# Substitutions in an antibody Fv against a DUF6233 domain-containing protein

An aspartate at the end of a helix marks this site on the DUF6233 domain-containing protein of *Streptomyces niveus*. Both chains of the starting antibody Fv reach it, VH at its side chain and VL at its backbone.

Target sequence: MPRDPRIRLEQLRFLYNIQLHHLRQTEHWIRVAEERVAEADSLKPPPPPQWGYSHARGDKPPTVHTWDCGMSGPKKPLTRDQALRALTVDQIPPCVYCTPDRDLGVLE

Starting design: VH: EVQLVESGGGLVQPGRSLRLSCAASGFTLEDSTNHWARQVPGKGLEWVSGINFDGIWEEYADSVKGRFAMSRDNAKNSLYLEMNSLRTEDTALYYCAKRSRIRPGGRRIIEEVWGQGTTVTVSS VL: DIQMTQSPSSLSASVGDRVTITCRASQSIKNYLSWYQQKPGKAPKLLINSTSNLQSGVPPWFSGSGSGTDFTLTISSLQPEDFATYYCQQGYLFPRTFGQGTKVEIK

A model of the two together, with the target as the first chain:
């Protein structure tokens, strides 16, 4: 039986167009999903801060605290990663009263 | 290869301004804490200023506070020191440096990289 | 500001000698003390962080000790590549401050 190469080419072109349609539809669904994730994230209340940074004052060093520390005075909120980097890379001392280094697992 | 390269030094008159640049290569600045230090040739080191990776703190030596301003441009992977109202005592070799945490392996290993410096001479 | 005082200002030593450099802070800096090495014409290099933590690539004959106000850098067996100037730096308060340096010269 002779195989007509034009039929094969037409079949491959048809398949290509179907696959391209499915790809475009998947791209559309990804964009919709990304928008829904962004919308959901914008509607969440921000989590309460868990950590804080107090600036140096007089002879007191800059210090990392738990957010609820009663000994800190004014402090800037920190995420967990910011608190870890402050204690390790920046070598900012932990507060001796609220012991954020213990809670973060950075003790020796 | 990880490098920091300072530039923008030169001879300037007292009261003038100069901007130092520090270009990073082989890594990105946005995950590091950065500082400037200076050294009069044949003398000791002086810490000038520092900024942490996300702007939580920015600090200056008392001798330069109010005159110098440090900044980062993450798009250009560069660190800057704006020096205003320059004085003869600001004459020095200026180094930039970065400090970051090495992963994995824990919190004790700190990577600190220094550039080779750029000379600032403040003279009439 | 916290003043850092190094002793001695300079010393002469032979290869193989044990070398001790001290650093005193004007107030307690707990363990927030770093040691730097600087060779002529080169940038400083961090050797020791947090009093006793050797940095990657630092030879094992370097060690640090101390706490509070008094700190020591020890080179247990001085090598030809260790002739340099050494600085301590406190990292407890801003601004950070360096000691005045200790020059280690060949005898």
């Amino acid at each position: 039986m002779p195989r007509d190469p034009r039929i094969r080419l037409e079949q491959l072109r048809f398949l290509y167009n179907i696959q391209l349609h499915h790809l475009r539809q998947t791209e559309h669904w990804i964009r919709v999903a990304e928008e829904r994730v962004a919308e959901a994230d914008s509607l969440k209340p921000p989590p309460p801060p868990q950590w804080g940074y107090s600036h140096a004052r007089g002879d007191k060093p800059p210090t990392v605290h738990t957010w609820d520390c009663g000994m800190s005075g004014p402090k800037k909120p920190l995420t967990r990663d910011q608190a870890l980097r402050a204690l390790t890379v920046d070598q900012i001392p932990p507060c001796v009263y609220c012991t954020p280094d213990r809670d973060l697992g950075v003790l020796e | 290869e990880v490098q920091l390269v300072e530039s923008g030094g030169g001879l300037v008159q007292p009261g003038r301004s100069l901007r130092l640049s520090c270009a990073a290569s082989g890594f990105t600045l946005e995950d590091s804490t950065n500082h400037w230090a200076r050294q009069v040739p044949g003398k000791g080191l002086e810490w000038v200023s520092g900024i942490n990776f996300d702007g939580i703190w920015e600090e200056y030596a008392d001798s330069v506070k109010g005159r110098f301003a440090m900044s980062r441009d993450n798009a250009k992977n560069s660190l800057y020191l704006e020096m205003n109202s320059l004085r003869t005592e600001d004459t020095a070799l200026y180094y930039c440096a970065k400090r970051s945490r090495i992963r994995p392996g824990g919190r004790r290993i700190i990577e600190e990289v220094w550039g080779q410096g750029t000379t600032v001479t403040v003279s009439s | 500001d916290i003043q850092m005082t190094q002793s001695p200002s300079s010393l002469s030593a032979s290869v193989g000698d044990r070398v001790t450099i001290t650093c005193r802070a004007s107030q307690s800096i707990k363990n927030y003390l770093s040691w730097y090495q600087q060779k002529p014409g080169k940038a400083p290099k961090l050797l020791i962080n947090s009093t006793s933590n050797l940095q990657s690539g630092v030879p094992p004959w370097f060690s640090g000790s101390g706490s509070g106000t008094d700190f020591t850098l020890t080179i247990s067996s001085l090598q030809p590549e260790d002739f340099a100037t050494y600085y301590c730096q406190q990292g407890y308060l801003f601004p950070r401050t360096f000691g005045q340096g200790t020059k280690v010269e060949i005898k």

Every structure, and every gain, loss or lack of change, is estimated by computation rather than measured. Binder residues carry a VH or VL label, and numbering runs sequentially along each chain.

The aspartate, target D90, takes hydrogen bonds from VH T33, VH W57 and VL R96. On one side, VH meets target D81, Q82, R85 and V89 along the helix. On the other, VL covers target loop residues P61, P62 and Q91 to P93. Each trial is compared with the baseline, the best design so far.

## Trial 1: VH I56→L / VL Y92→P

Together, VH I56→L / VL Y92→P are predicted to be neutral, and the baseline stands. The leucine still lies against target Y53 and L78, exchanging packing on Q82 for K76. The proline keeps target P93 but loses P61. Hydrogen bonds from VH R99 and VL S50 to target Q91 also disappear, at no evident net cost.

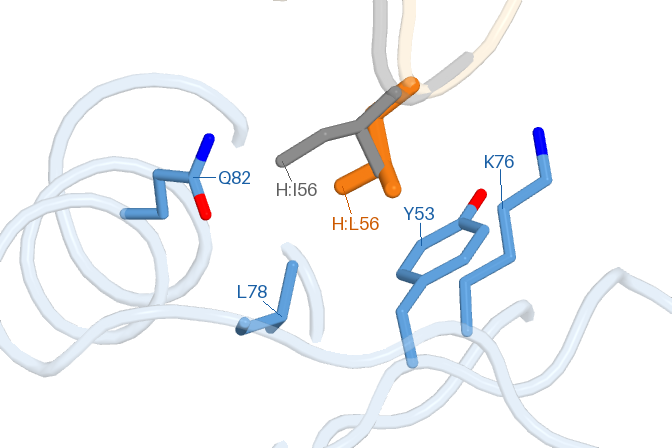
VH I56→L, with the old side chain in gray, the new one in orange, and target Y53, K76, L78 and Q82 in blue. These views use one predicted model apiece and draw its polar contacts as dashes; some don't hold up in repeat predictions, and the text doesn't count them.

## Trial 2: VL Y32→H

VL Y32→H is expected to hurt and is dropped. Histidine retains the contacts with target Q91 and P93 and adds a hydrogen bond to the Q91 backbone. These contacts do not explain the loss, though the larger tyrosine ring may cover this loop better.

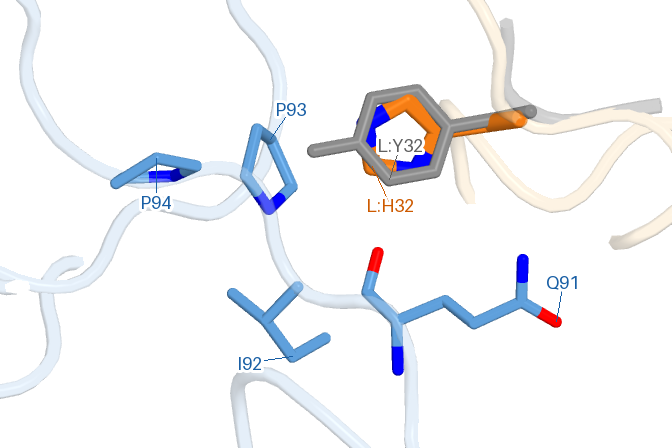
VL Y32→H beside target Q91, I92, P93 and P94.

## Trial 3: VH D54→L

Computed binding goes down with VH D54→L, so the aspartate stays. Both side chains rest against target Q82, but leucine cannot hydrogen-bond to it. This part of the helix appears to prefer a polar partner.

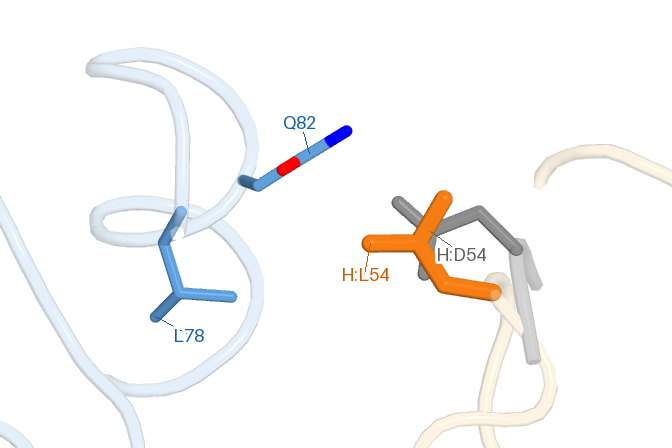
VH D54→L with target L78 and Q82.

## Trial 4: VH S100→E / VL S34→A

VH S100→E / VL S34→A leaves computed binding about level, and neither is kept. VH position 100 only grazes target V89 with either side chain. The alanine gives up a marginal contact with target Q91, which also loses its hydrogen bond from VL N49.

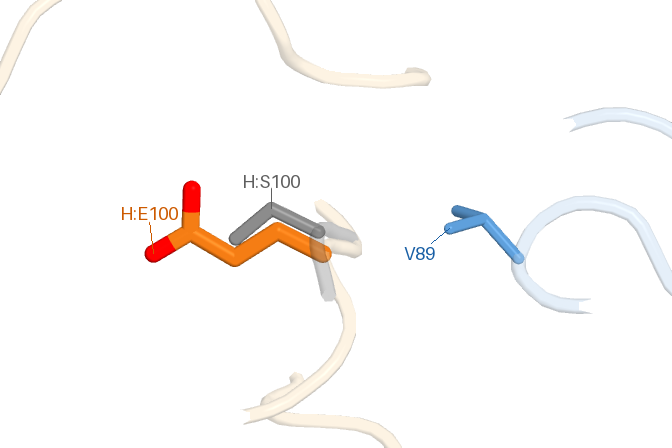
VH S100→E near target V89.

## Trial 5: VL L93→I

The prediction for VL L93→I is neutral, leaving the baseline in place. Isoleucine, the same size as leucine, sits against target P61 in its stead. Elsewhere, VH I56 loses contact with target Q82.

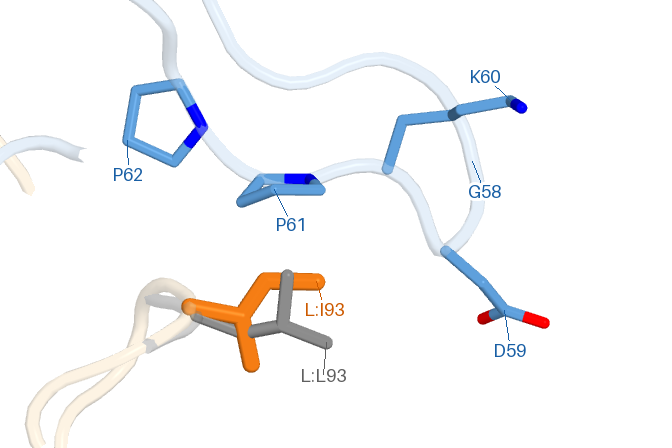
VL L93→I alongside target G58 to P62.

## Trial 6: VL L93→M

VL L93→M is predicted to be beneficial and enters the baseline. Where leucine meets only target P61, methionine also lies along D59 and K60. Its longer, unbranched side chain probably follows this loop further than leucine or isoleucine can.

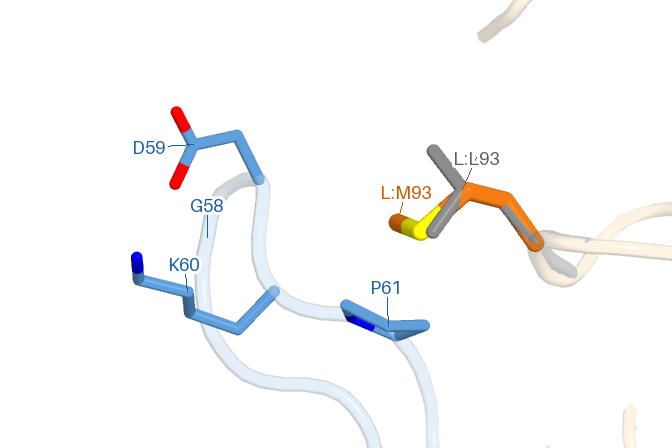
VL L93→M with target G58, D59, K60 and P61.

## Trial 7: VH G105→K

VH G105→K is expected to make little difference and is not retained. Neither glycine nor lysine makes a lasting target contact from this CDR-H3 position.

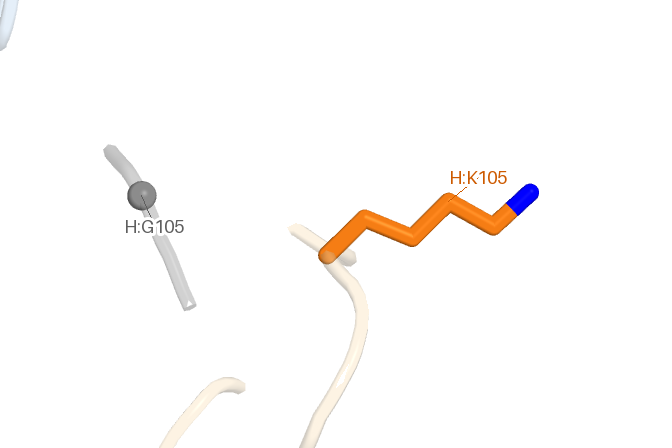
VH G105→K, with the old binder laid onto the new pose and no target residue close enough to draw.

## Trial 8: VL Y92→V

VL Y92→V is predicted to be deleterious and is discarded. Tyrosine spans target P61 and P93, whereas valine reaches only P61. The proline in the neutral pair of trial 1 keeps P93 instead, which suggests that P93 is the more valuable contact.

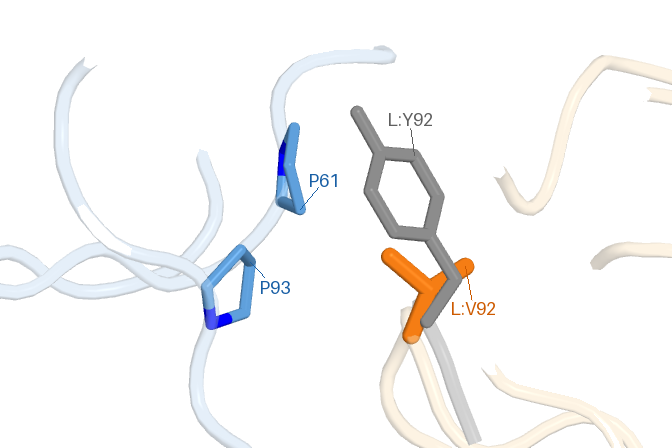
VL Y92→V with target P61 and P93.

## Trial 9: VH R108→L

Computed binding holds steady with VH R108→L, and the baseline is unchanged. The arginine pairs with target E108 in the starting model but has no stable contact in this baseline, so there may be little to lose. Leucine brushes target T88, while VH I110 settles against target V89.

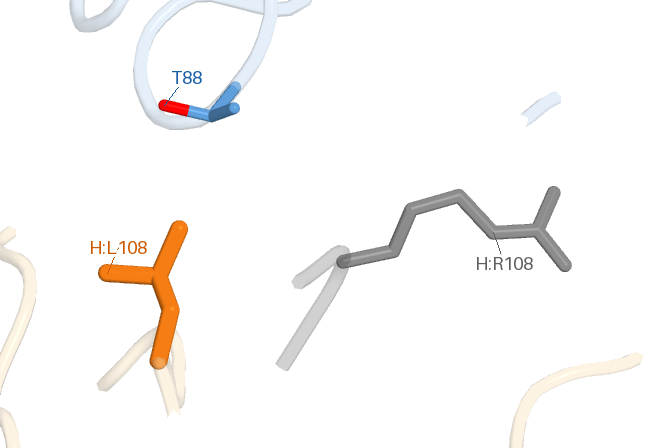
VH R108→L near target T88, with the old binder laid onto the new pose.

## Trial 10: VH D31→Q / VH T33→R

With VH D31→Q / VH T33→R, computed binding goes down sharply, and both are rejected. In the baseline, the VH D31 backbone hydrogen-bonds to target R85, and VH T33 to target D90. The variant cannot be placed reliably, so its contacts are unknown. A bulky arginine may crowd the space around D90, but the two substitutions are not tested separately.

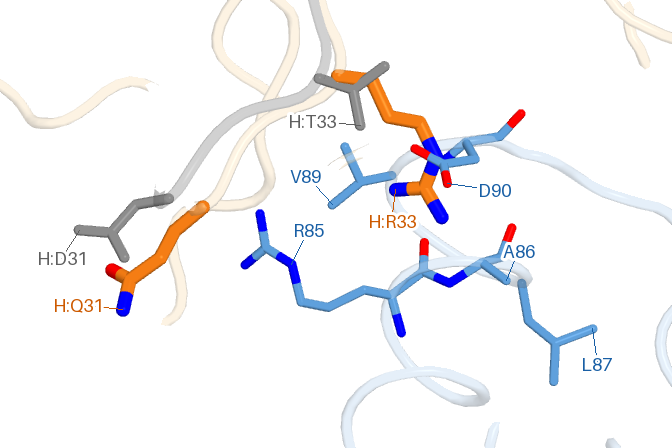
VH D31→Q / VH T33→R laid onto the earlier design's pose, with target R85, A86, L87, V89 and D90.

## Trial 11: VH R101→A

VH R101→A is predicted to be neutral and is not adopted. Arginine forms a salt bridge with target D81 and lies against R85 and V89, while alanine merely skims V89. Relief of the repulsion between the arginine and target R85 may offset those losses.

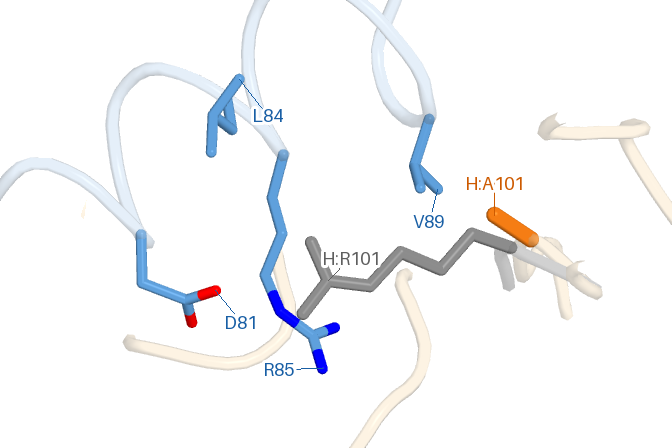
VH R101→A with target D81, L84, R85 and V89.

## Trial 12: VH F53→P / VH I110→L

VH F53→P / VH I110→L is expected neither to help nor to hurt, so the baseline stays. Proline preserves the contact with target R85, and leucine sits more firmly on target V89 than isoleucine does. VH D54 trades its hydrogen bond to target Q82 for a salt bridge with R85, so it still has a polar partner.

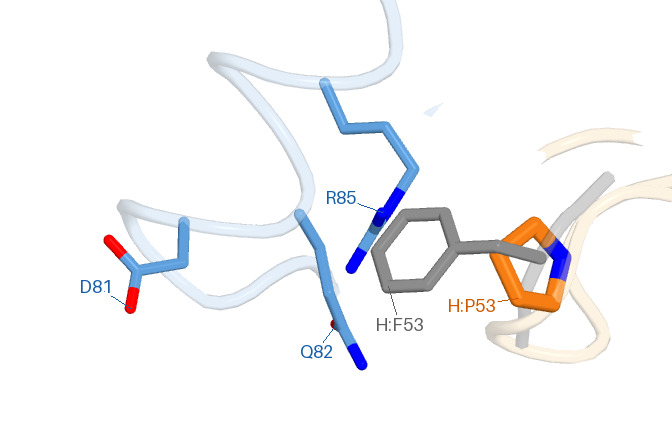
VH F53→P with target D81, Q82 and R85.

## Trial 13: VH I110→V

VH I110→V has no clear effect on computed binding and is set aside. Both side chains make only glancing contact with target T88 and V89, so the shortening probably removes little.

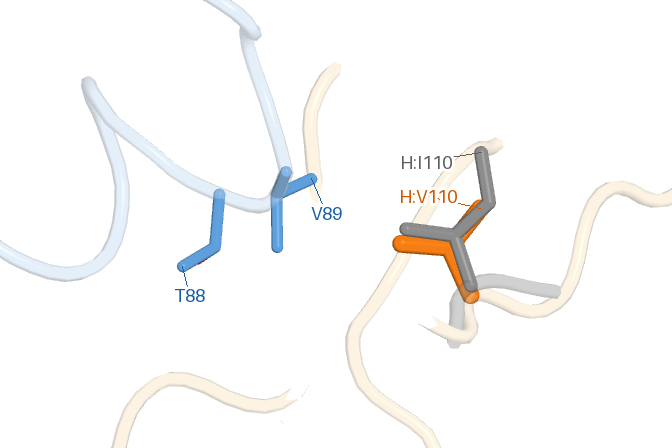
VH I110→V near target T88 and V89.

## Trial 14: VH D54→L

VH D54→L, now on the baseline carrying VL M93, is again expected to hurt and is dropped. The hydrogen bond to target Q82 is lost while packing remains, reinforcing the inference that nonpolar contact alone is insufficient here.

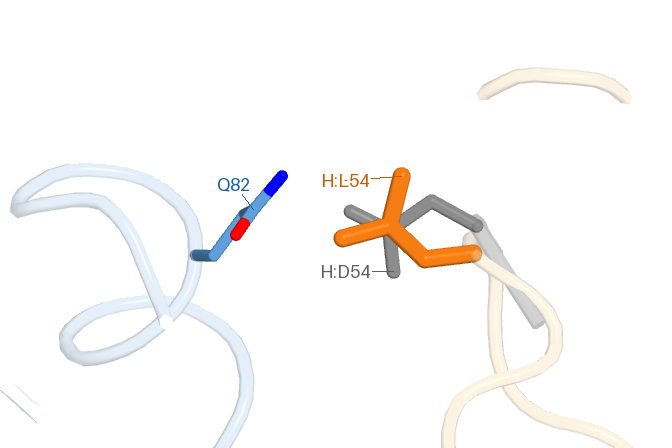
VH D54→L beside target Q82.

## Trial 15: VH G105→K / VL S50→Y

Computed binding goes up with VH G105→K / VL S50→Y, and both join the baseline. Unlike the glycine, VH K105 lies against target L84, G105 and L107 and forms a main-chain hydrogen bond with L107, despite the nearby positive charge of target R80. VH R107 gains packing on target T88 and V106 and a salt bridge with E108. The tyrosine gives up the serine's hydrogen bond to target Q91 and just reaches E108.

The lysine alone is neutral in trial 7, so the tyrosine may help CDR-H3 settle against the target's C-terminal segment. Whether it would do so without the lysine is untested.

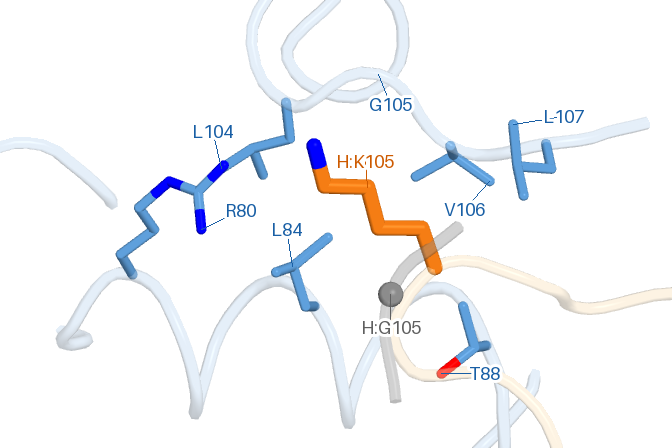
VH G105→K with target R80, L84, T88 and L104 to L107, the old binder laid onto the new pose.

## Trial 16: VL N53→F

VL N53→F is expected to help and is carried forward. Asparagine has no stable contact and phenylalanine only grazes target E108, so the benefit may be indirect. VH R107 gains a salt bridge with target D101, and VH R101 gains packing on target T88. Against this, VH K105 loses target L84 and G105, VH R108 loses a hydrogen bond to the target E108 backbone, and VH D31 nears the like-charged target D81. No single contact clearly explains the result.

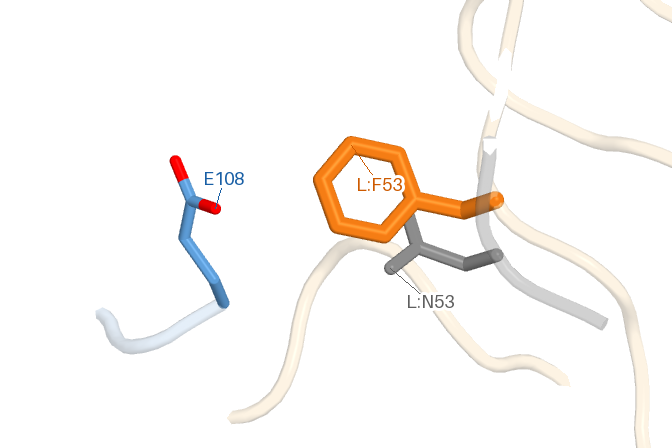
VL N53→F near target E108.

## Trial 17: VH R107→K / VH I110→V

VH R107→K / VH I110→V is predicted to be deleterious, and the baseline stands. Lysine keeps the packing on target T88 and V106 and the main-chain bond with L107, but the salt bridge to D101 and the backbone hydrogen bond to Q91 vanish. Valine loses faint contacts with target T88 and Q91. Because VH I110→V alone is neutral on an earlier baseline, losing arginine's longer reach and broad guanidinium group is the likelier cause.

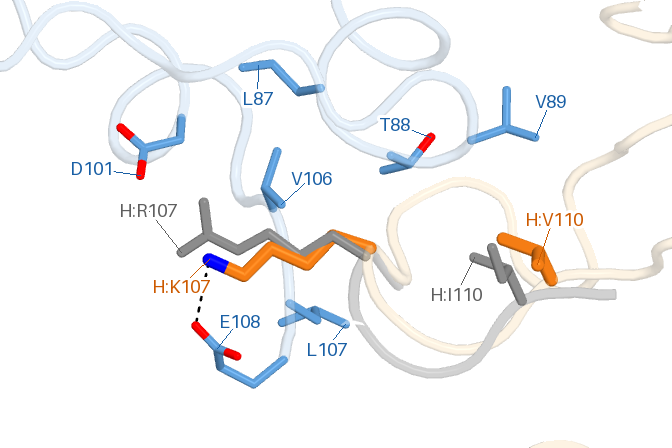
VH R107→K / VH I110→V with target T88, V89, D101, V106, L107 and E108.

## The final design

The best design is that of trial 16, carrying VH G105→K / VL S50→Y / VL N53→F / VL L93→M. Its computed binding is far better than that of the start, and its interface is predicted with confidence.

Final design: VH: EVQLVESGGGLVQPGRSLRLSCAASGFTLEDSTNHWARQVPGKGLEWVSGINFDGIWEEYADSVKGRFAMSRDNAKNSLYLEMNSLRTEDTALYYCAKRSRIRPKGRRIIEEVWGQGTTVTVSS VL: DIQMTQSPSSLSASVGDRVTITCRASQSIKNYLSWYQQKPGKAPKLLINYTSFLQSGVPPWFSGSGSGTDFTLTISSLQPEDFATYYCQQGYMFPRTFGQGTKVEIK

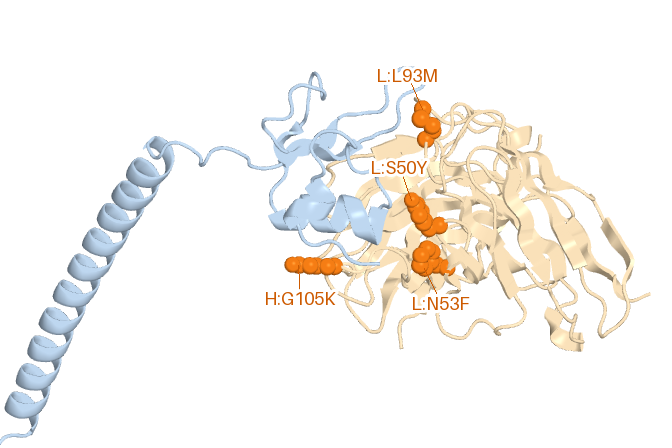
The whole final complex, with the target in pale blue, the binder in pale orange and side chains that differ from the start as orange spheres.

## What this target wants from a binder

The predictions favor keeping the hydrogen bonds from VH T33, VH W57 and VL R96 to target D90, with a polar partner for target Q82 or R85 at VH 54. Over the target's proline-rich loops they favor tyrosines at VL 32 and VL 92 and a long, flexible methionine at VL 93. They also favor CDR-H3 lying along the target's C-terminal segment, with the main chain of VH K105 and VH R107 bonded to target L107 and the arginine reaching target D101. Aromatic residues at VL 50 and VL 53 accompany this arrangement while making little contact themselves.

VH 100, 101, 108 and 110 appear tolerant on the earlier baselines. The predictions argue against leucine at VH 54, histidine at VL 32, valine at VL 92 and probably lysine at VH 107, and most strongly against VH D31→Q / VH T33→R beside target R85 and D90.